# Nanobody replacements at the MoaD interface

The target is molybdopterin synthase subunit MoaD from an unclassified Nocardiopsis.

Target sequence: MRVTVHLTSVLRVDAEGATHVPLEVEDGTELRGVLDALAARHPGLDRRIRDEQGALRRYVNVFVDQDECRSVGGLEAPVHDGSDVRLLPSVAGG

Starting nanobody, numbered sequentially along the chain: QVQLQESGGGLVQAGGSLRLSCAASGSISDDDQMGWYRQAPGKQREFVAISYDGLSLYAGSVKGRFTISRDNAKNTVYLQMNSLEPEDTAVYYCNVVQGLGGYWGQGTQVTVSA

The predicted pose of the binder on its target:
């Protein structure tokens, strides 16, 4: 199935300037598998998104289509063919 | 540098409504992420809503009750909060992510009484 990851400006520097990353993953892949495929292509990007235990960083909001992932299973959130995955970090004040 | 000024907070009864505003210094475009976060006493700051690239995205706990909108000509983002519950009590922070930087307002207190 095809999944497109969308990157905001603050993340593009870790993805060679890409605004989106098209990925091909197995049917039934969950958000974790999409992020693993993204990390294989852009390893430096993954450090901005997940900690050393592989958990999503608290200041990073990930949307699968219109759903914030934590409301639909976190890293086990279902992903469908043609889904858009949006990575929306905030920078903590301070 | 972007400076942010929130307004519209206050005290409201459960079931009521408030509209928050956040005015940004300088030009804001559709490529800029504008949003709202909140922090209740003793808790970590949490995501509420983001306006980005023509999209309005919400935390699950506020979806259907809160509406984010923006007026780029006024460099302003709004949060319309309806059907308020005591659990919505927090300091609400405006956030802008522009270029490589993230900017925060000072916060506005929202208190929802039973």
């Amino acid at each position: 199935m095809r999944v497109t990851v969308h990157l905001t400006s603050v993340l593009r520097v870790d993805a060679e300037g890409a605004t989106h990353v098209p990925l091909e993953v197995e049917d039934g892949t969950e958000l974790r598998g999409v992020l693993d495929a993204l990390a294989a292509r852009h390893p430096g990007l993954d450090r901005r998104i997940r900690d050393e235990q592989g958990a999503l960083r608290r200041y990073v909001n990930v949307f699968v289509d219109q759903d914030e992932c934590r409301s639909v299973g976190g890293l086990e959130a279902p992903v469908h063919d043609g889904s858009d995955v949006r990575l929306l970090p905030s920078v903590a004040g301070g | 540098q972007v400076q942010l000024q929130e307004s519209g907070g206050g005290l409201v009864q459960a079931g009521g409504s408030l509209r928050l505003s956040c005015a940004a210094s300088g030009s804001i475009s559709d490529d800029d992420q504008m949003g709202w976060y909140r922090q209740a006493p003793g808790k970590q700051r949490e995501f509420v809503a983001i306006s980005y690239d023509g999209l309005s995205l919400y935390a699950g706990s506020v979806k259907g009750r809160f509406t984010i909108s923006r007026d780029n000509a006024k460099n302003t983002v709004y949060l319309q909060m309806n059907s308020l519950e005591p659990e919505d009590t927090a300091v609400y922070y405006c956030n802008v992510v522009q270029g490589l930087g993230g900017y925060w307002g000072q916060g506005t207190q929202v208190t929802v009484s039973a």

All structures and binding outcomes here are computational predictions, and none has been measured.

## The CDR2 and CDR3 contacts

What happens with L57M in the binder's CDR2 and L100F in CDR3?

Result: Predicted binding is unchanged, so the starting design remains the parent sequence. M57 keeps target F63 and trades Q66 for R86 and L88, while F100 meets target V13 as leucine does. Both sites appear to accept another hydrophobic residue.

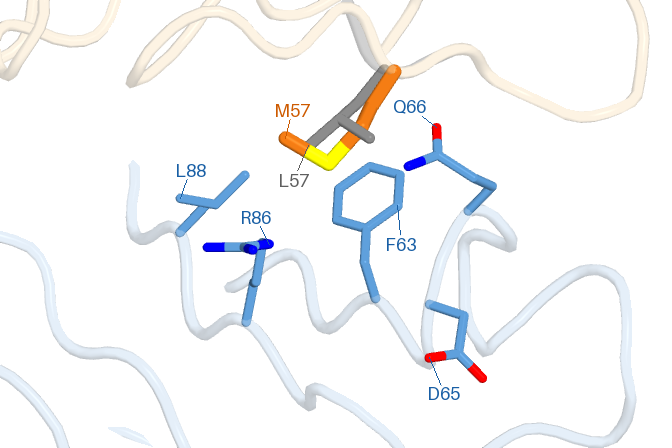
L57M near target F63, Q66, R86 and L88, with the old side chain gray, the new one orange and target residues blue. Here and below, any dashes link polar atoms that lie close in one sampled model; the text follows the consensus of the predictions, so the two can differ.

How does L57D fare with L100I?

Result: Predicted binding is reduced, and the parent stays. D57 forms a salt bridge with target R86, but the binder shifts, I100 leaves target V13, and binder Y52, L55 and K63 lose contacts. The new charge pair apparently cannot offset these losses.

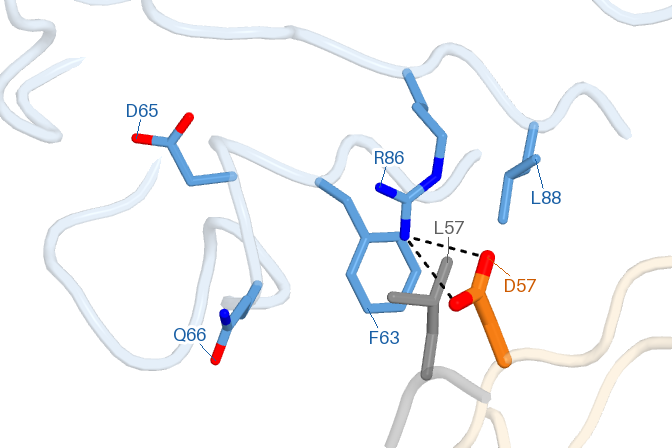
L57D beside target F63, Q66 and R86.

What if L100F is paired with S56N in CDR2?

Result: The pair is predicted to be tolerated, without gain, and is not kept. Serine and asparagine alike only graze target Q66, and F100 again preserves the nonpolar contact with target V13.

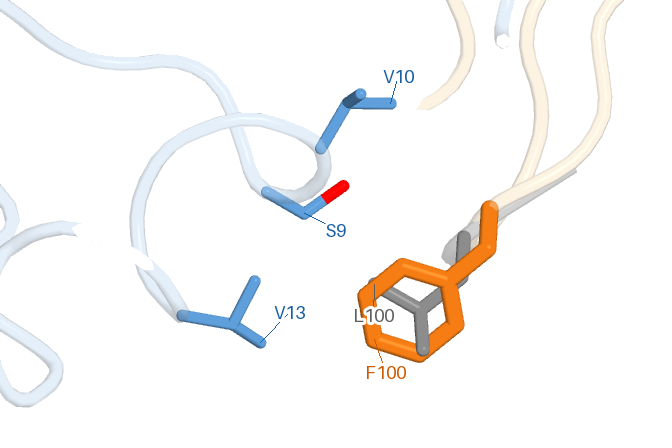
L100F with target S9, V10 and V13.

What do Y52D in CDR2 and L100Y do?

Result: This mutant is a poorer predicted binder, has no reliable placement and is dropped. The parent's Y52 rests against target T8 and L88 and hydrogen-bonds to R12. A short, charged aspartate probably cannot replace that ring, though L100Y may contribute.

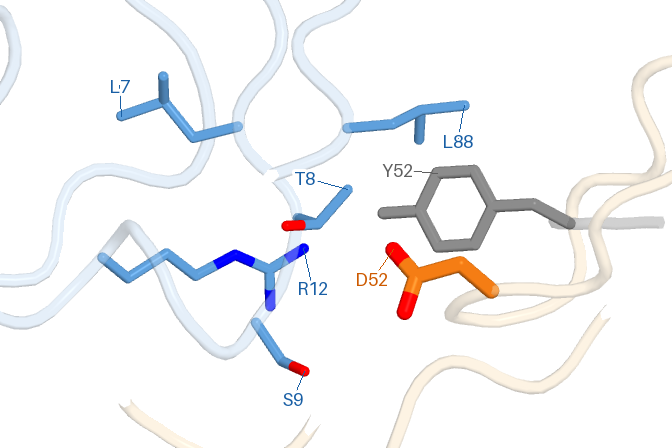
Y52D near target T8, R12 and L88.

What follows from D30S in CDR1 with L57F?

Result: The modelled interaction is about as strong as before, and the parent stands. Binder position 30 has no lasting target contact either way. Like methionine, F57 exchanges target Q66 for R86 and L88 while keeping F63.

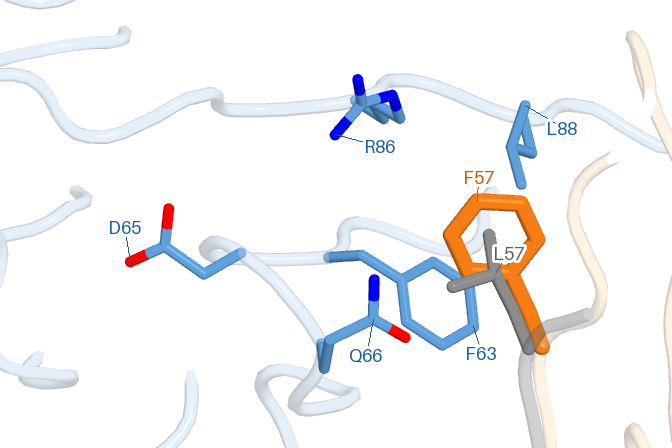
L57F among target F63, Q66, R86 and L88.

How do V97I and L100V, both in CDR3, compare with the parent?

Result: The mutant is level by the score and is not adopted. I97 retains the hydrophobic contact with target V10. The shorter V100 gives up target V13, which suggests that this contact is dispensable here.

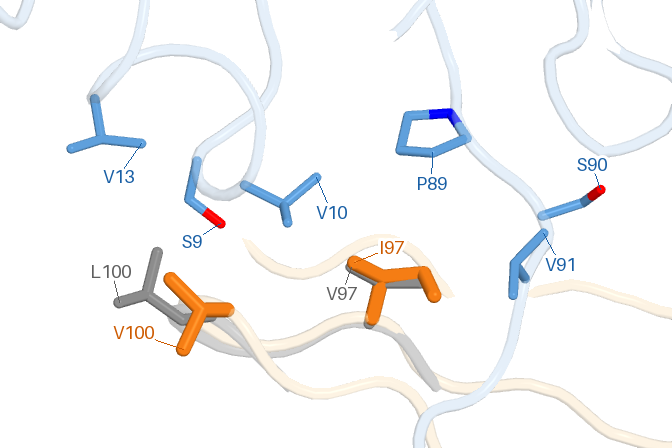
V97I and L100V near target V10, V13 and S90.

What about Y52Q with G101I in CDR3?

Result: Predicted binding is sharply reduced, with no dependable pose, and the mutant is discarded. Glutamine removes the ring lying against target T8 and L88, while isoleucine adds bulk where glycine skims target V10. Either could be responsible.

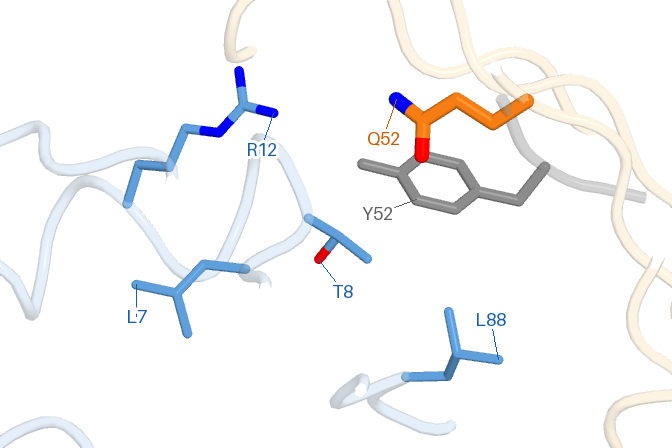
Y52Q beside target T8, R12 and L88.

## The target surface around T8 and L88

What is the effect of Q33M in CDR1 with G99M in CDR3?

Result: Predicted binding is unchanged, as is the parent. M33 still touches target L88 but cannot make glutamine's hydrogen bond to the P89 backbone. M99 loses glycine's backbone bond to target S9. Neither bond seems essential here.

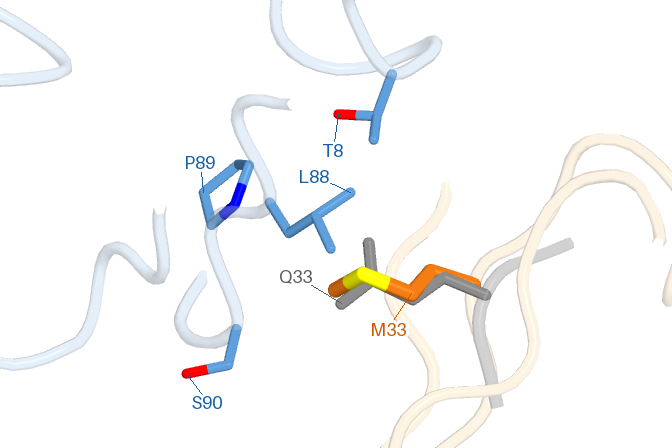
Q33M with target T8, L88 and P89.

What happens when Y52W joins G102A in CDR3?

Result: Predicted binding is improved, and this mutant becomes the parent. W52 gives up the hydrogen bond to target R12 but spreads beyond T8 and L88 to H6, L7 and R86. A102 lies against target V91 and A92, where glycine only brushes V91. Broader packing is a plausible cause, though neither replacement is tested alone.

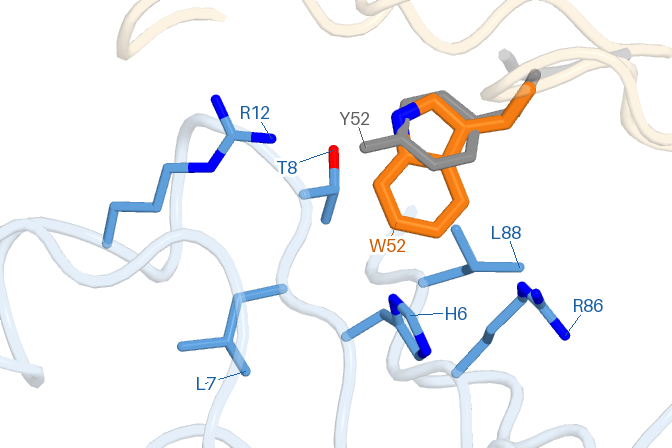
Y52W among target H6, L7, T8, R12, R86 and L88.

How does I50R in CDR2 fare with N95H in CDR3?

Result: The pair is predicted to be severely damaging, yields no trustworthy pose and is left behind. Arginine brings a long, charged side chain where isoleucine meets hydrophobic target L88, probably a poor match. Histidine also replaces an asparagine that hydrogen-bonds to the target's S90 backbone.

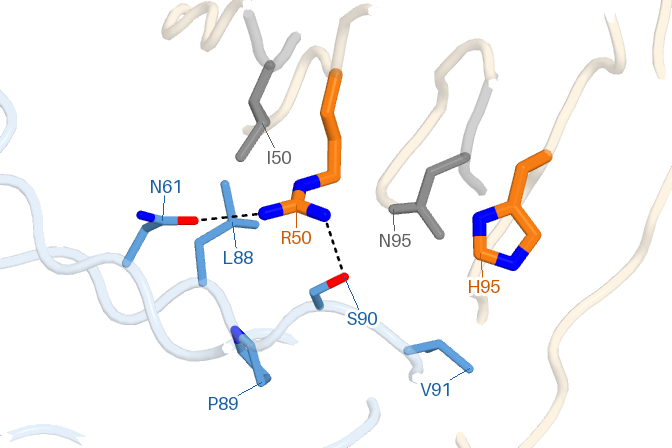
I50R and N95H near target N61, L88 and S90.

What comes of L55Y in CDR2 with L100A?

Result: The modelled interaction gets much weaker, so the parent stays. Y55 still touches target R86, while A100 no longer reaches target V13. Binder Q33, Y37 and F47 lose contacts with target P89, S90 and E68, respectively. Since L100V also gives up V13 without penalty, these wider losses may matter more.

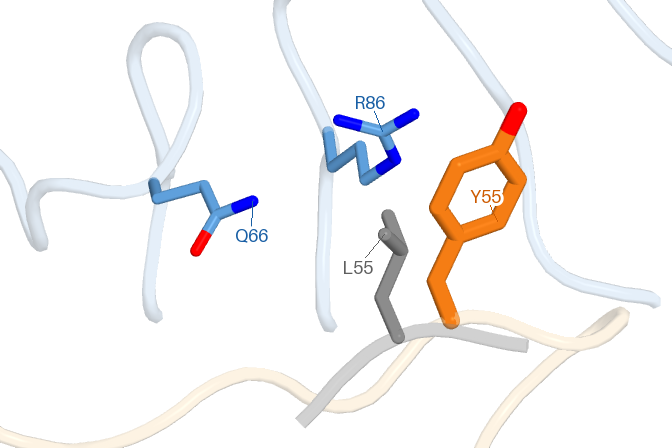
L55Y beside target Q66 and R86.

## The F63 patch and its neighbors

What does S29F in CDR1 do together with L57F?

Result: This mutant is a far better predicted binder and is the new parent. F57 moves from target Q66 to R86 and L88 while keeping F63, which binder I50 now also reaches. Position 29 has no lasting target contact before or after.

L57F brought no gain alongside D30S, so the contacts do not fully explain this jump. F57 may work together with W52, which shares target R86 and L88, or F29 may act indirectly.

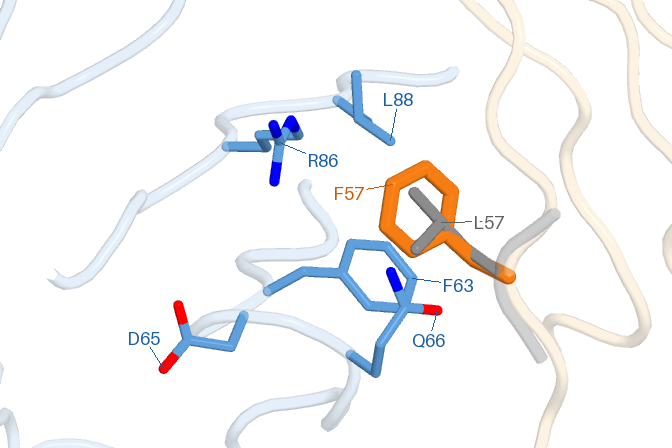
L57F with target F63, Q66, R86 and L88.

What if D31W in CDR1 accompanies F57I?

Result: The mutant is far inferior by the score, cannot be placed reliably and is dropped. It removes both D31's salt bridge with target R12 and the ring lying against target F63, R86 and L88. Either loss could account for the decline.

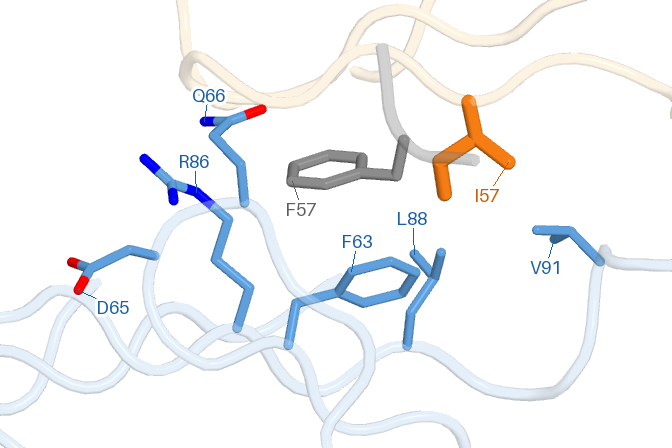
F57I near target F63, R86 and L88.

How does I50H behave with N95H?

Result: Predicted binding is reduced, and the parent is retained. H50 keeps target F63 and L88 and adds a hydrogen bond to N61, while H95 preserves the contacts with target S90. However, binder Q33 and W104 lose hydrogen bonds to target T8 and S90. As with arginine, a more polar residue at 50 may suit this patch poorly, but both mutants also carry N95H.

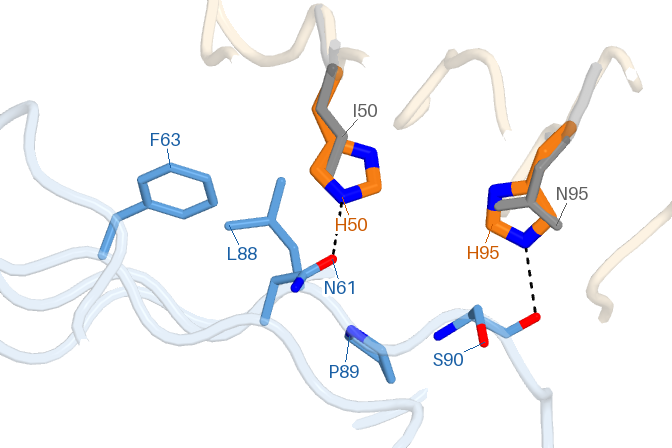
I50H and N95H with target N61, F63, L88 and S90.

What is the outcome of W52R with G101N?

Result: The modelled interaction gets far weaker, no convincing pose emerges, and the parent stays. Arginine replaces the broad ring with a positive charge near target R12 and R86, which may repel it. Asparagine also replaces a flexible glycine skimming target V10 and A92, so the cause is uncertain.

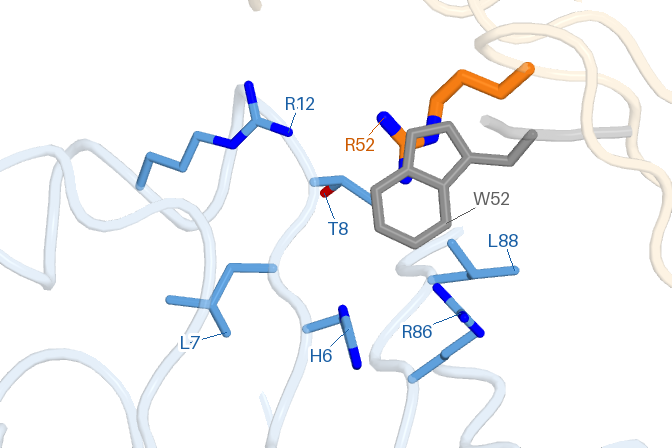
W52R among target H6, T8, R12, R86 and L88.

## CDR3 beside target S9 and V10

What happens with D53N in CDR2 and Q98K in CDR3?

Result: The pair is predicted to be advantageous and is carried into the parent. Position 53 has no persistent target contact, and K98 only grazes target S9, as glutamine does. Binder Q44 loses its hydrogen bond to target R58. Both replacements make the binder more positive, but the contacts do not explain the gain.

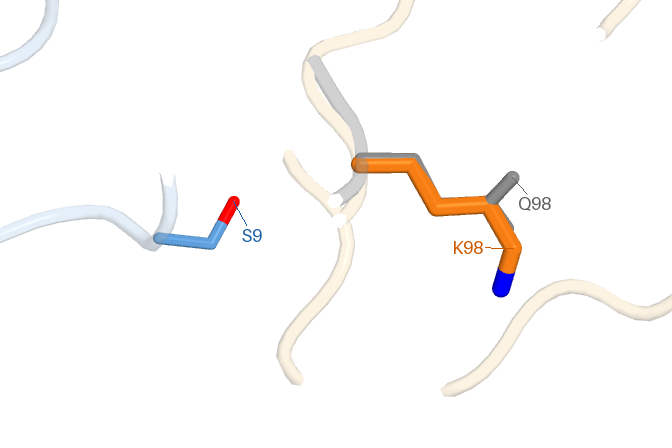
Q98K beside target S9.

How do V97D and A102N fare?

Result: Predicted binding is greatly reduced, and the mutant is set aside. D97 leaves target V10 to touch T8 and hydrogen-bond with S9, while N102 moves from target V91 and A92 to V10. The binder shifts, breaking its D31 salt bridge with target R12. Polar groups probably fit these nonpolar sites badly.

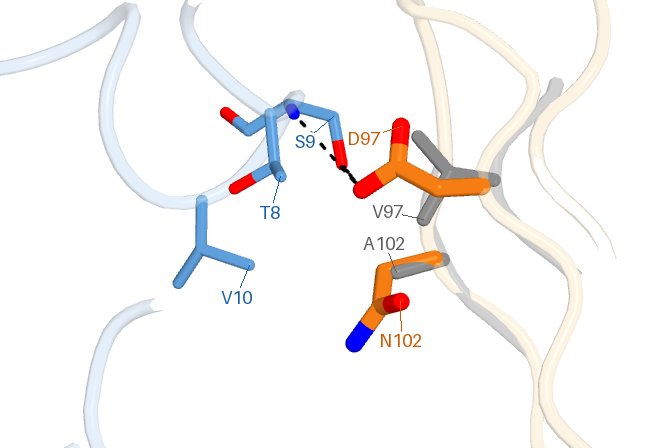
V97D and A102N near target T8, S9 and V10, with the old binder laid onto the new pose.

What does V97I do when paired with G99P?

Result: This is a poorer predicted binder, and the parent stands. I97 keeps target V10 and adds S90. P99 touches target S9, but proline lacks a backbone NH, and glycine's backbone hydrogen bonds to S9 and V10 disappear. V97I was tolerated in an earlier parent, as was G99M, so proline's rigidity is a likely cause.

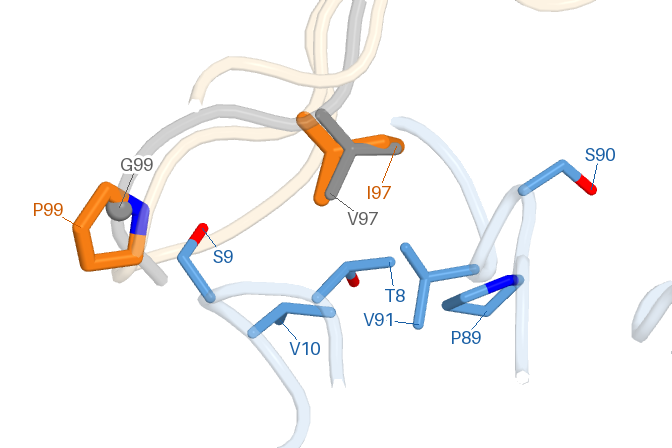
V97I and G99P with target S9, V10 and S90.

## What the target wants from a binder

The best design carries S29F, Y52W, D53N, L57F, Q98K and G102A. It is a far better predicted binder than the start, with a confidently modelled interface.

Its sequence is: QVQLQESGGGLVQAGGSLRLSCAASGSIFDDDQMGWYRQAPGKQREFVAISWNGLSFYAGSVKGRFTISRDNAKNTVYLQMNSLEPEDTAVYYCNVVKGLGAYWGQGTQVTVSA

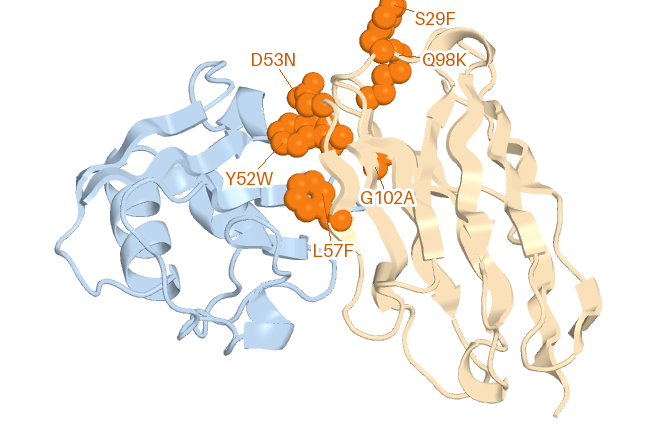
The final complex, with the target pale blue, the binder pale orange and side chains that differ from the start as orange spheres.

The predictions favor a hydrophobic, aromatic center over target F63, R86 and L88, built from binder W52 and F57 with I50, L55 and framework F47. In CDR3 they favor valine at 97 against target V10, glycine at 99 and 101, leucine or similar at 100 near target V13, and alanine at 102 against target V91 and A92.

Polar contacts surround this center: binder D31 and K63 pair with target R12 and D67, Q33 bonds to target T8 and P89, and N95 and W104 bond to the target's S90 backbone. F29, N53 and K98 accompany predicted gains without a clear contact role.

The predictions disfavor mutants with polar or charged replacements at binder 50, 52, 57, 97 or 102, larger residues at 101, or proline at 99, even when new hydrogen bonds or salt bridges appear. Because every replacement comes in a pair, these preferences remain inferences.